# Editing a nanobody against an Allopontixanthobacter DNA repair protein

Our target was a DNA repair protein from Allopontixanthobacter, or possibly one domain of it: MPLADPRFLTFVRSHFENAREERLHVTYLDSAGHYLADETLATGLTHCAATRARTLFAKAMAADAKGFILAHNHPSGICRPSEDDIRSTDRVRHLAAALDIPLIDHLIVTTAHIYSMQSGRLL

The starting nanobody, numbered sequentially along its chain like the target, was this: QVQLVESGGGLVQAGGSLRLSCAASGFTDFTLTEAWYRQAPGKEREWVAAISLILGTIKYADSVKGRFTISRDNAKNTVYLQMNSLKPEDTAVYYCYVRTRREYWGQGTQVTVSA

Predicted structure:
């Protein structure tokens, strides 16, 4: 079951401990699915979406990533994607495909649950 | 204190089998990848087999597909490499590798395959 390993989910949750605002986080992988690096891309959404995408892919290229996983939290506790989450994820997915660095999944994290946008299910 | 302890190496005739073990302990960060690498004399260290805990996938280098099997025992926190149909070109020092945000390597175990 991809992305369901408890150790990976604990790693994902660790990026949002005590977060009171939205954070966007990325994990970069090589072609074999091995961990390369992870970064917090945005906190408090002070940057426009284009700037976040530029940073995302610049870091992907610097790490020689062959794929990546996005995660962000909803401080509200609502563990499902907003319409903006869906649109921005679709934009990133298309850019990623064009660069041959695919988006593997986008995870939405709350205290109680983690939602996978790729599968459309809670993990 | 992080420890990776390999065992199971040795001398074996071509066509034989060996099972390598890597017992892991002392990790305070999250394990993301578990793998085996090998380094033959005069060559660069190369990847052999891996379990991605992120993707939940197992992958092998083309040179070992169908002959080697990586597995893990969660209760023992131990990773295994079952090596069957061994060839002289499999002769190398085999290294256990664990990736968290940091890289951890075992000390290596020698595998020697005689003709």
């Amino acid at each position: 079951m991809p992305l369901a390993d408890p150790r990976f989910l604990t790693f994902v949750r660790s990026h949002f401990e005590n977060a009171r605002e939205e954070r966007l986080h990325v994990t970069y992988l090589d072609s074999a699915g091995h961990y390369l690096a992870d970064e917090t891309l945005a906190t408090g959404l002070t940057h426009c979406a284009a700037t976040r995408a530029r940073t995302l892919f610049a870091k992907a290229m610097a790490a020689d990533a062959k794929g990546f996983i996005l995660a962000h939290n909803h401080p509200s506790g609502i563990c499902r994607p907003s319409e903006d989450d869906i649109r921005s994820t679709d934009r990133v997915r298309h850019l990623a495909a064009a660069l041959d660095i695919p988006l593997i999944d986008h995870l939405i994290v709350t205290t109680a649950h983690i939602y996978s946008m790729q599968s459309g299910r809670l993990l | 204190q992080v420890q990776l302890v390999e065992s199971g190496g040795g001398l074996v005739q071509a066509g034989g089998s060996l099972r390598l073990s890597c017992a892991a302990s002392g990790f305070t960060d999250f394990t993301l990848t578990e793998a085996w690498y090998r380094q033959a004399p005069g060559k660069e260290r190369e990847w052999v087999a891996a379990i991605s805990l992120i993707l939940g996938t197992i992958k092998y280098a083309d040179s070992v597909k169908g002959r080697f099997t990586i597995s893990r025992d969660n209760a023992k926190n131990t990773v295994y490499l079952q090596m069957n149909s061994l060839k002289p070109e499999d002769t190398a020092v085999y290294y256990c590798y664990v990736r968290t945000r940091r890289e951890y390597w075992g000390q290596g175990t020698q595998v020697t395959v005689s003709a």

Every structure and every effect on binding here came from computational prediction, and none was measured.

## S52D

We began in the nanobody's CDR2 with S52D, at a serine that hydrogen-bonded to the backbone of target Gly33. The variant ranked far lower than the starting design, which remained the incumbent, our best so far. It could not be placed reliably on the target. Perhaps serine donated a hydrogen bond that a charged aspartate could not supply.

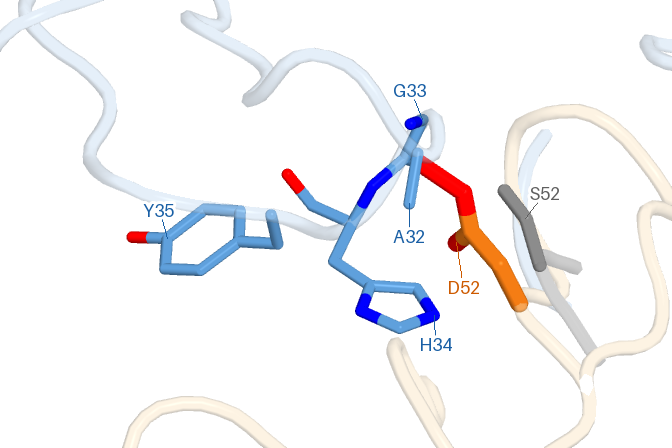
S52D is shown near target Gly33 and His34, with the old side chain gray, the new one orange and target residues blue. Here and below, any dashes link polar atoms that lie close in one sampled model; only those that persist from model to model count as bonds in the text.

## F30V and I54V

Next came F30V with I54V. Phe30, in CDR1, lay against the target's helical Thr10, Phe11 and Ser14. Ile54 touched target Phe8, Leu29 and Tyr35 and shared a backbone hydrogen bond with Leu3.

Together the edits were predicted to be harmless, with no real gain, so neither was kept. Val30 met target Arg7, Thr10 and Phe11, while Val54 retained Phe8 and Leu29. Their separate effects could not be read from this pair.

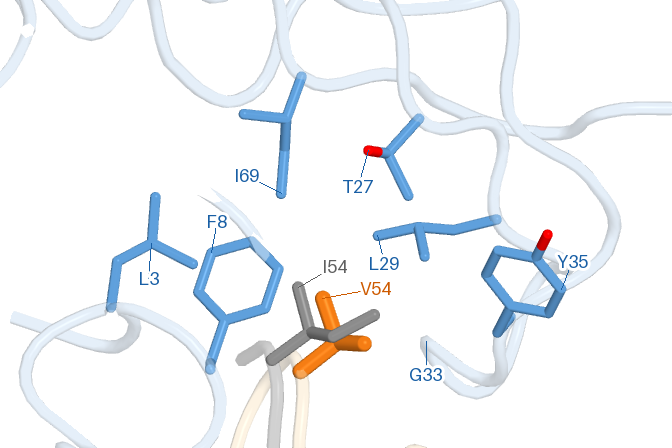
I54V is shown with target Leu3, Phe8, Leu29 and Tyr35.

## I54T

What about I54T, at that same isoleucine among target Phe8, Leu29 and Tyr35? Predicted binding was weaker, and no dependable binding geometry emerged. A hydroxyl probably suited those greasy surroundings poorly.

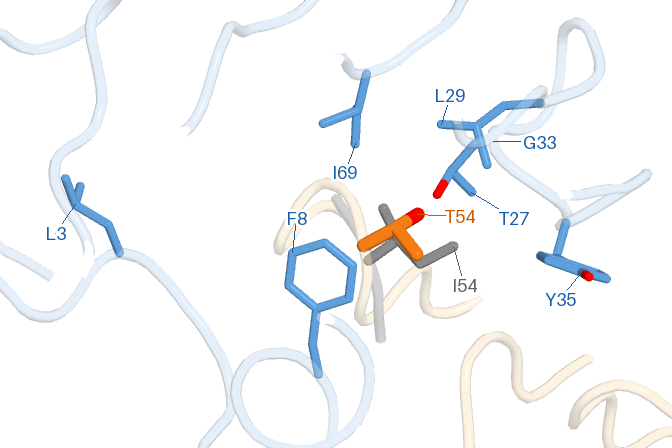
I54T appears among target Phe8, Leu29 and Tyr35.

## T100Y

Over in CDR3, T100Y replaced a threonine that only grazed target Tyr35. This variant ranked lower. Its placement was uncertain, leaving us no contacts to explain the result.

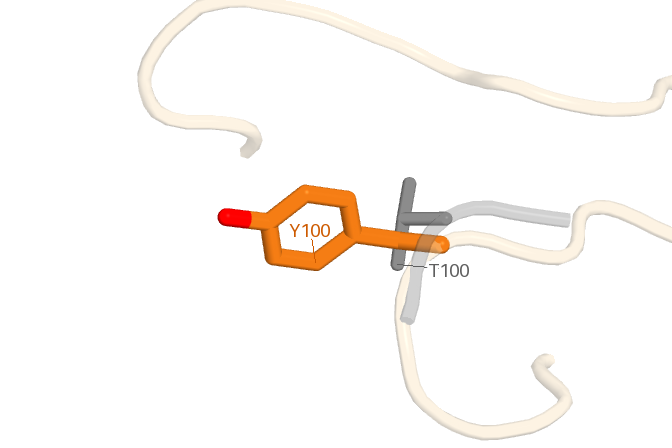
T100Y is shown with no target residue close enough to draw.

## L53V

L53V shortened a CDR2 leucine that rested on target Arg7. The modelled interface improved, and this became the incumbent. Val53 touched target Asp5 and Phe8 as well as Arg7, so the more compact side chain may have let the loop settle closer to the helix.

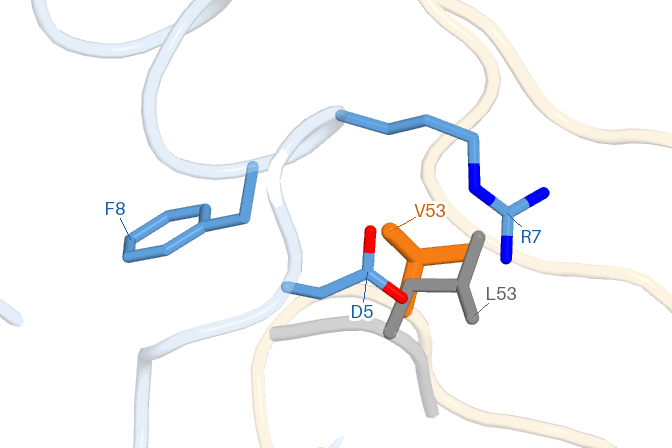
L53V is shown beside target Asp5, Arg7 and Phe8.

## R101V

R101V removed a CDR3 arginine that hydrogen-bonded to target His15 and formed a salt bridge with Asp38. The edit was predicted to be very harmful. Valine merely brushed target Phe11, Tyr35 and Asp38, and presumably lacked the reach, charge and hydrogen-bond donors for this polar spot.

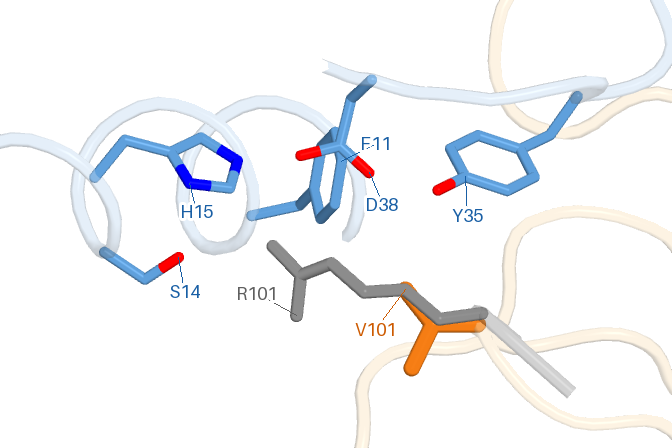
R101V appears with target Phe11, His15, Tyr35 and Asp38.

## I54Q

With Val53 in place, I54Q changed the isoleucine that still lay against target Phe8, Leu29 and Tyr35. The modelled interface deteriorated. Glutamine reached those very same residues, so the likely cost was chemical: burying an amide means giving up its hydrogen bonds to water.

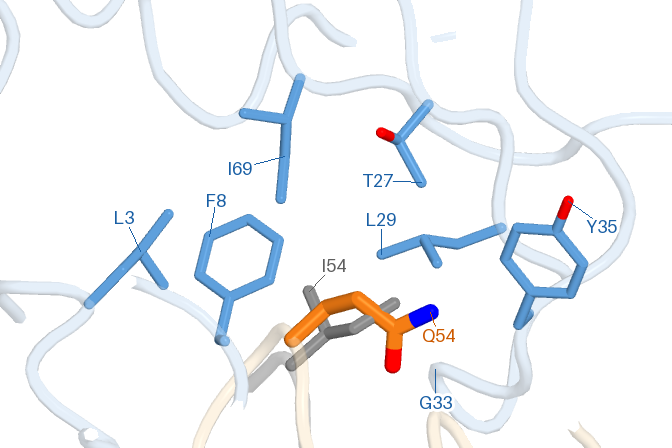
I54Q is shown among target Phe8, Leu29 and Tyr35.

## I54F

I54F offered an aromatic ring to Ile54's target neighbours, Phe8, Leu29 and Tyr35. It ranked lower than the incumbent. Yet the ring kept those contacts and added target Phe11 and Thr27. Touching more need not mean fitting better, and the bulk may have strained the loop.

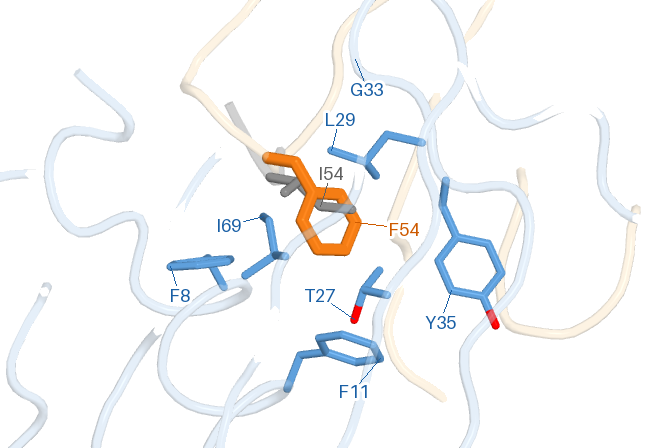
I54F appears with target Phe8, Phe11, Thr27, Leu29 and Tyr35.

## I54V

Then came I54V alone, trimming one carbon from the side chain facing target Phe8, Leu29 and Tyr35. Predicted binding was stronger, and Val54 joined Val53 in the incumbent.

Valine held on to target Phe8 and Leu29 but let go of Tyr35, which suggested a snug hydrophobic site. You may remember that this edit brought no gain alongside F30V. Either F30V masked a benefit or the benefit depended on Val53; these variants could not tell us which.

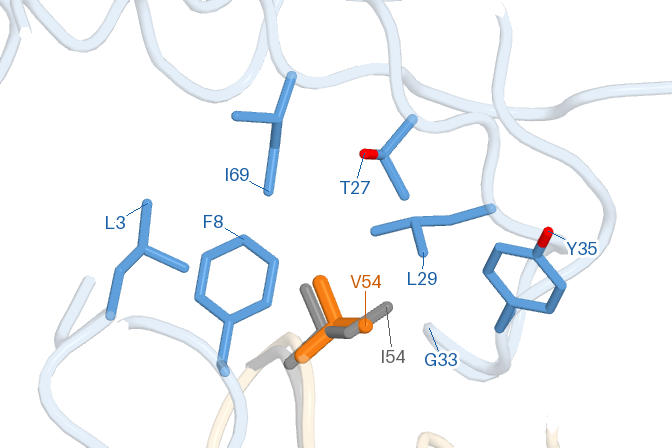
I54V is shown near target Phe8, Leu29 and Tyr35.

## T100I

T100I put a hydrophobic side chain where threonine skimmed target Tyr35. The variant ranked far lower.

Ile100 had no consistent partner, but contacts shifted elsewhere. Binder Thr33 and Ala50 lost their packing against target His34, and binder Leu55 left target Ile104. Meanwhile, binder Ser52 met His34, and binder Thr57 hydrogen-bonded to the backbone of target Ala32. The edit may have altered how the whole nanobody sat.

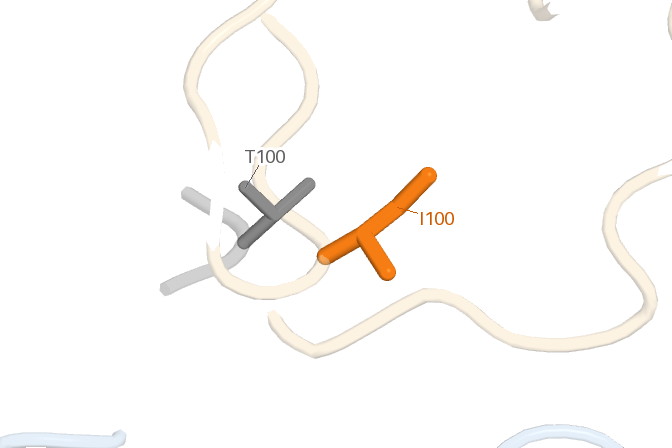
T100I appears without target residues, none being near enough to draw.

## V54L

V54L enlarged the valine nestled against target Phe8 and Leu29. Predicted binding became much weaker. Leucine additionally reached target Phe11 and Tyr35, while binder Ala50 lost touch with target His34. Being longer and branching farther from the backbone, leucine plausibly nudged CDR2 out of position.

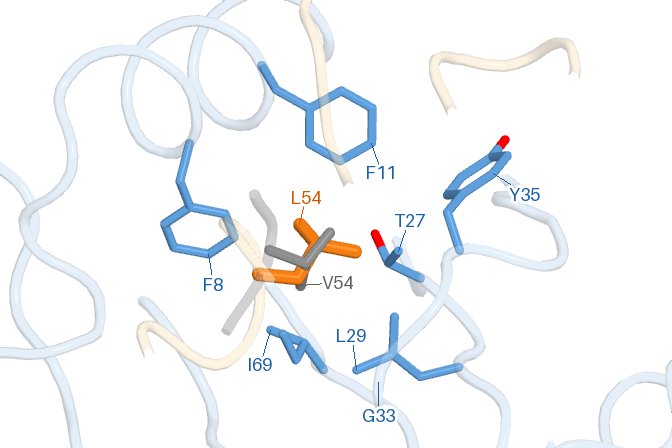
V54L is shown with target Phe8, Phe11, Leu29 and Tyr35.

## T100V

T100V swapped a hydroxyl for a methyl on the threonine at the fringe of target Tyr35. The modelled interface deteriorated sharply.

Valine still grazed Tyr35. The contacts gained by binder Ser52 and Thr57 under T100I reappeared, Val54 made a backbone hydrogen bond with target Leu3, and Val53 lost target Phe8. Since valine and threonine have nearly the same shape, the hydroxyl may have supported CDR3's conformation, though the direct contacts did not show why it mattered.

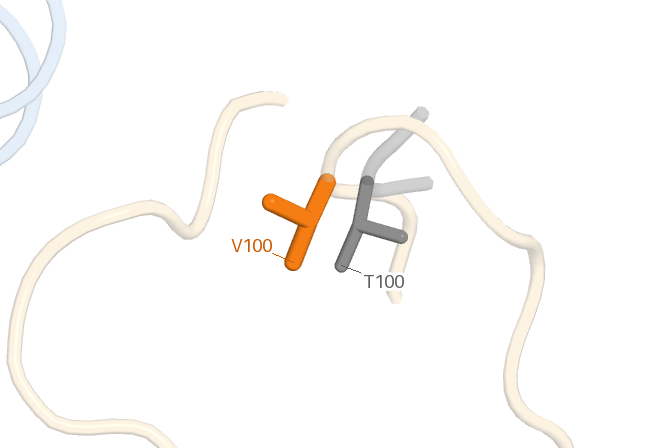
T100V is shown with no target residue in drawing range.

## A50S and K59R

A50S and K59R arrived together in CDR2, where Ala50 touched target His34 and Lys59 touched target Ala32. The pair was predicted to be helpful, and both were carried forward. Ser50 stayed against His34 and added a hydrogen bond to it, while Arg59 remained on Ala32. That bond was a tempting explanation, but neither edit was tested alone.

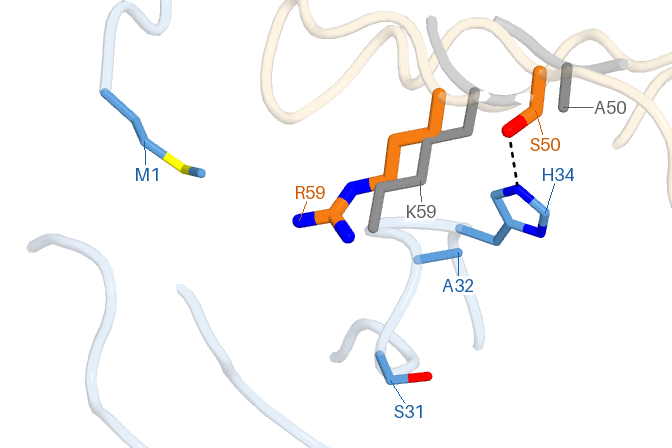
A50S and K59R appear with target Ser31, Ala32 and His34.

## L55Q

L55Q replaced a leucine lying across target Leu29, Gly33 and Ile104. Against the new incumbent, it ranked lower. Glutamine kept Leu29 and Gly33 but lost Ile104, and binder Ser52 no longer packed against Gly33. This nonpolar patch probably preferred a hydrocarbon partner.

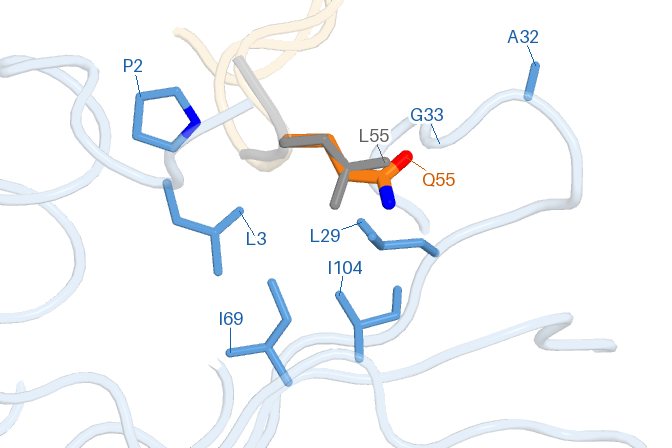
L55Q is shown beside target Leu29, Gly33 and Ile104.

## L32V and G56R

Another variant combined L32V and G56R. Leu32, in CDR1, leaned on target Phe11 and Tyr35, whereas Gly56, in CDR2, had no lasting target contact. The combination was predicted to be very harmful.

Val32 kept both aromatic partners, and Arg56 made only glancing contact with target Pro2, Ala4 and Asp5. Looser packing or the loss of glycine's backbone freedom might have been responsible, but we could not separate them.

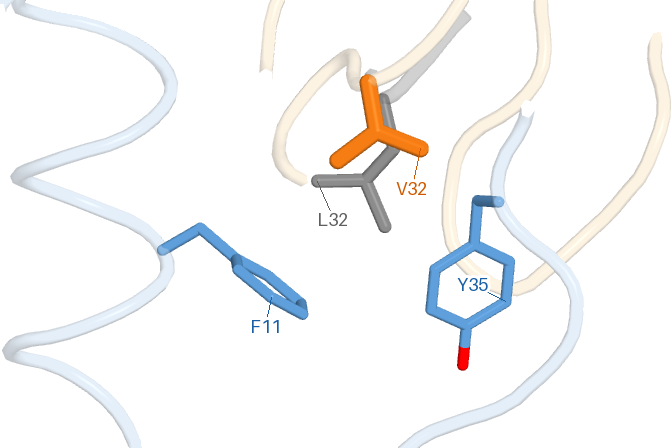
L32V appears with target Phe11 and Tyr35.

## V54W

V54W brought the largest side chain to the spot where valine met target Phe8 and Leu29. It ranked far lower, and no trustworthy arrangement of the complex emerged. Crowding seemed likely, in keeping with phenylalanine and leucine here.

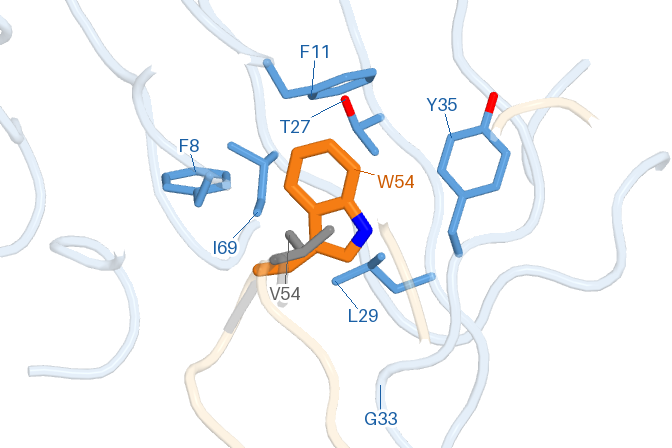
V54W is shown among target Phe8, Phe11, Leu29 and Tyr35.

## I51Y

I51Y changed a CDR2 isoleucine that scarcely reached target Arg7. Predicted binding grew stronger, and the variant became the incumbent. Tyr51 hydrogen-bonded to target Asp5, and binder Arg59 gained a hydrogen bond to the backbone of target Ser31. Tyrosine's length and hydroxyl probably secured a partner unavailable to isoleucine.

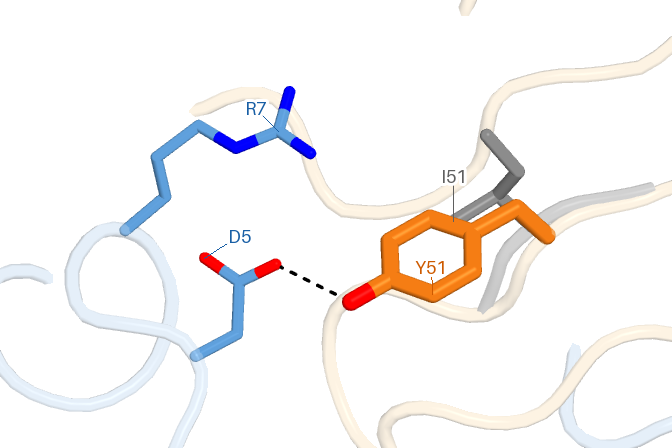
I51Y appears beside target Asp5 and Arg7.

## A50S, I51Y, L53V, I54V and K59R together

That left us with the best design overall, which ranked far higher than the start and had a confidently predicted interface: QVQLVESGGGLVQAGGSLRLSCAASGFTDFTLTEAWYRQAPGKEREWVASYSVVLGTIRYADSVKGRFTISRDNAKNTVYLQMNSLKPEDTAVYYCYVRTRREYWGQGTQVTVSA

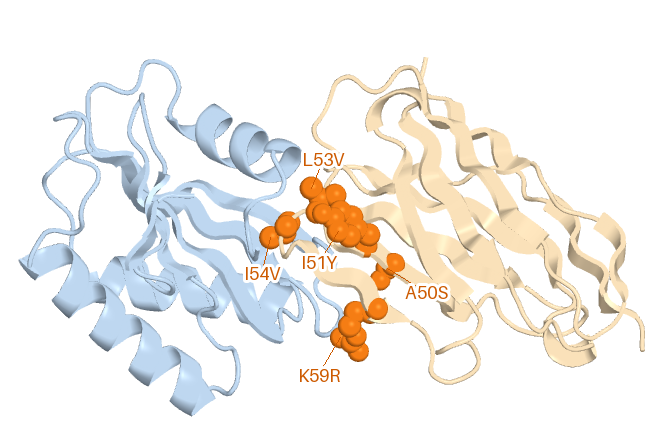
The whole final complex is shown with the target pale blue, the binder pale orange and the side chains changed from the start as orange spheres.

So what did this target want? In the binder's CDR2, the predictions favored compact hydrophobic packing: valine at 53 against the target's helix, valine at 54 against Phe8 and Leu29, and leucine at 55 reaching Ile104. Around that core they favored hydrogen bonds, from Tyr51 to target Asp5 and from Ser52 to target Gly33, with Ser50 and Arg59 supported only as a pair.

In CDR3, they favored a long, positive Arg101 facing target His15 and Asp38. Binder Phe30, Leu32, Thr33 and Arg99 also carried the modelled interface, around target Phe11 and Tyr35, and binder Glu34 formed a salt bridge with target Arg7, though none was edited alone.

The predictions argued against polar or larger side chains at binder position 54, aspartate at 52, glutamine at 55, valine at 101, and L32V combined with G56R. They also favored leaving Thr100 alone: it hardly met the target, yet every replacement tried ranked lower.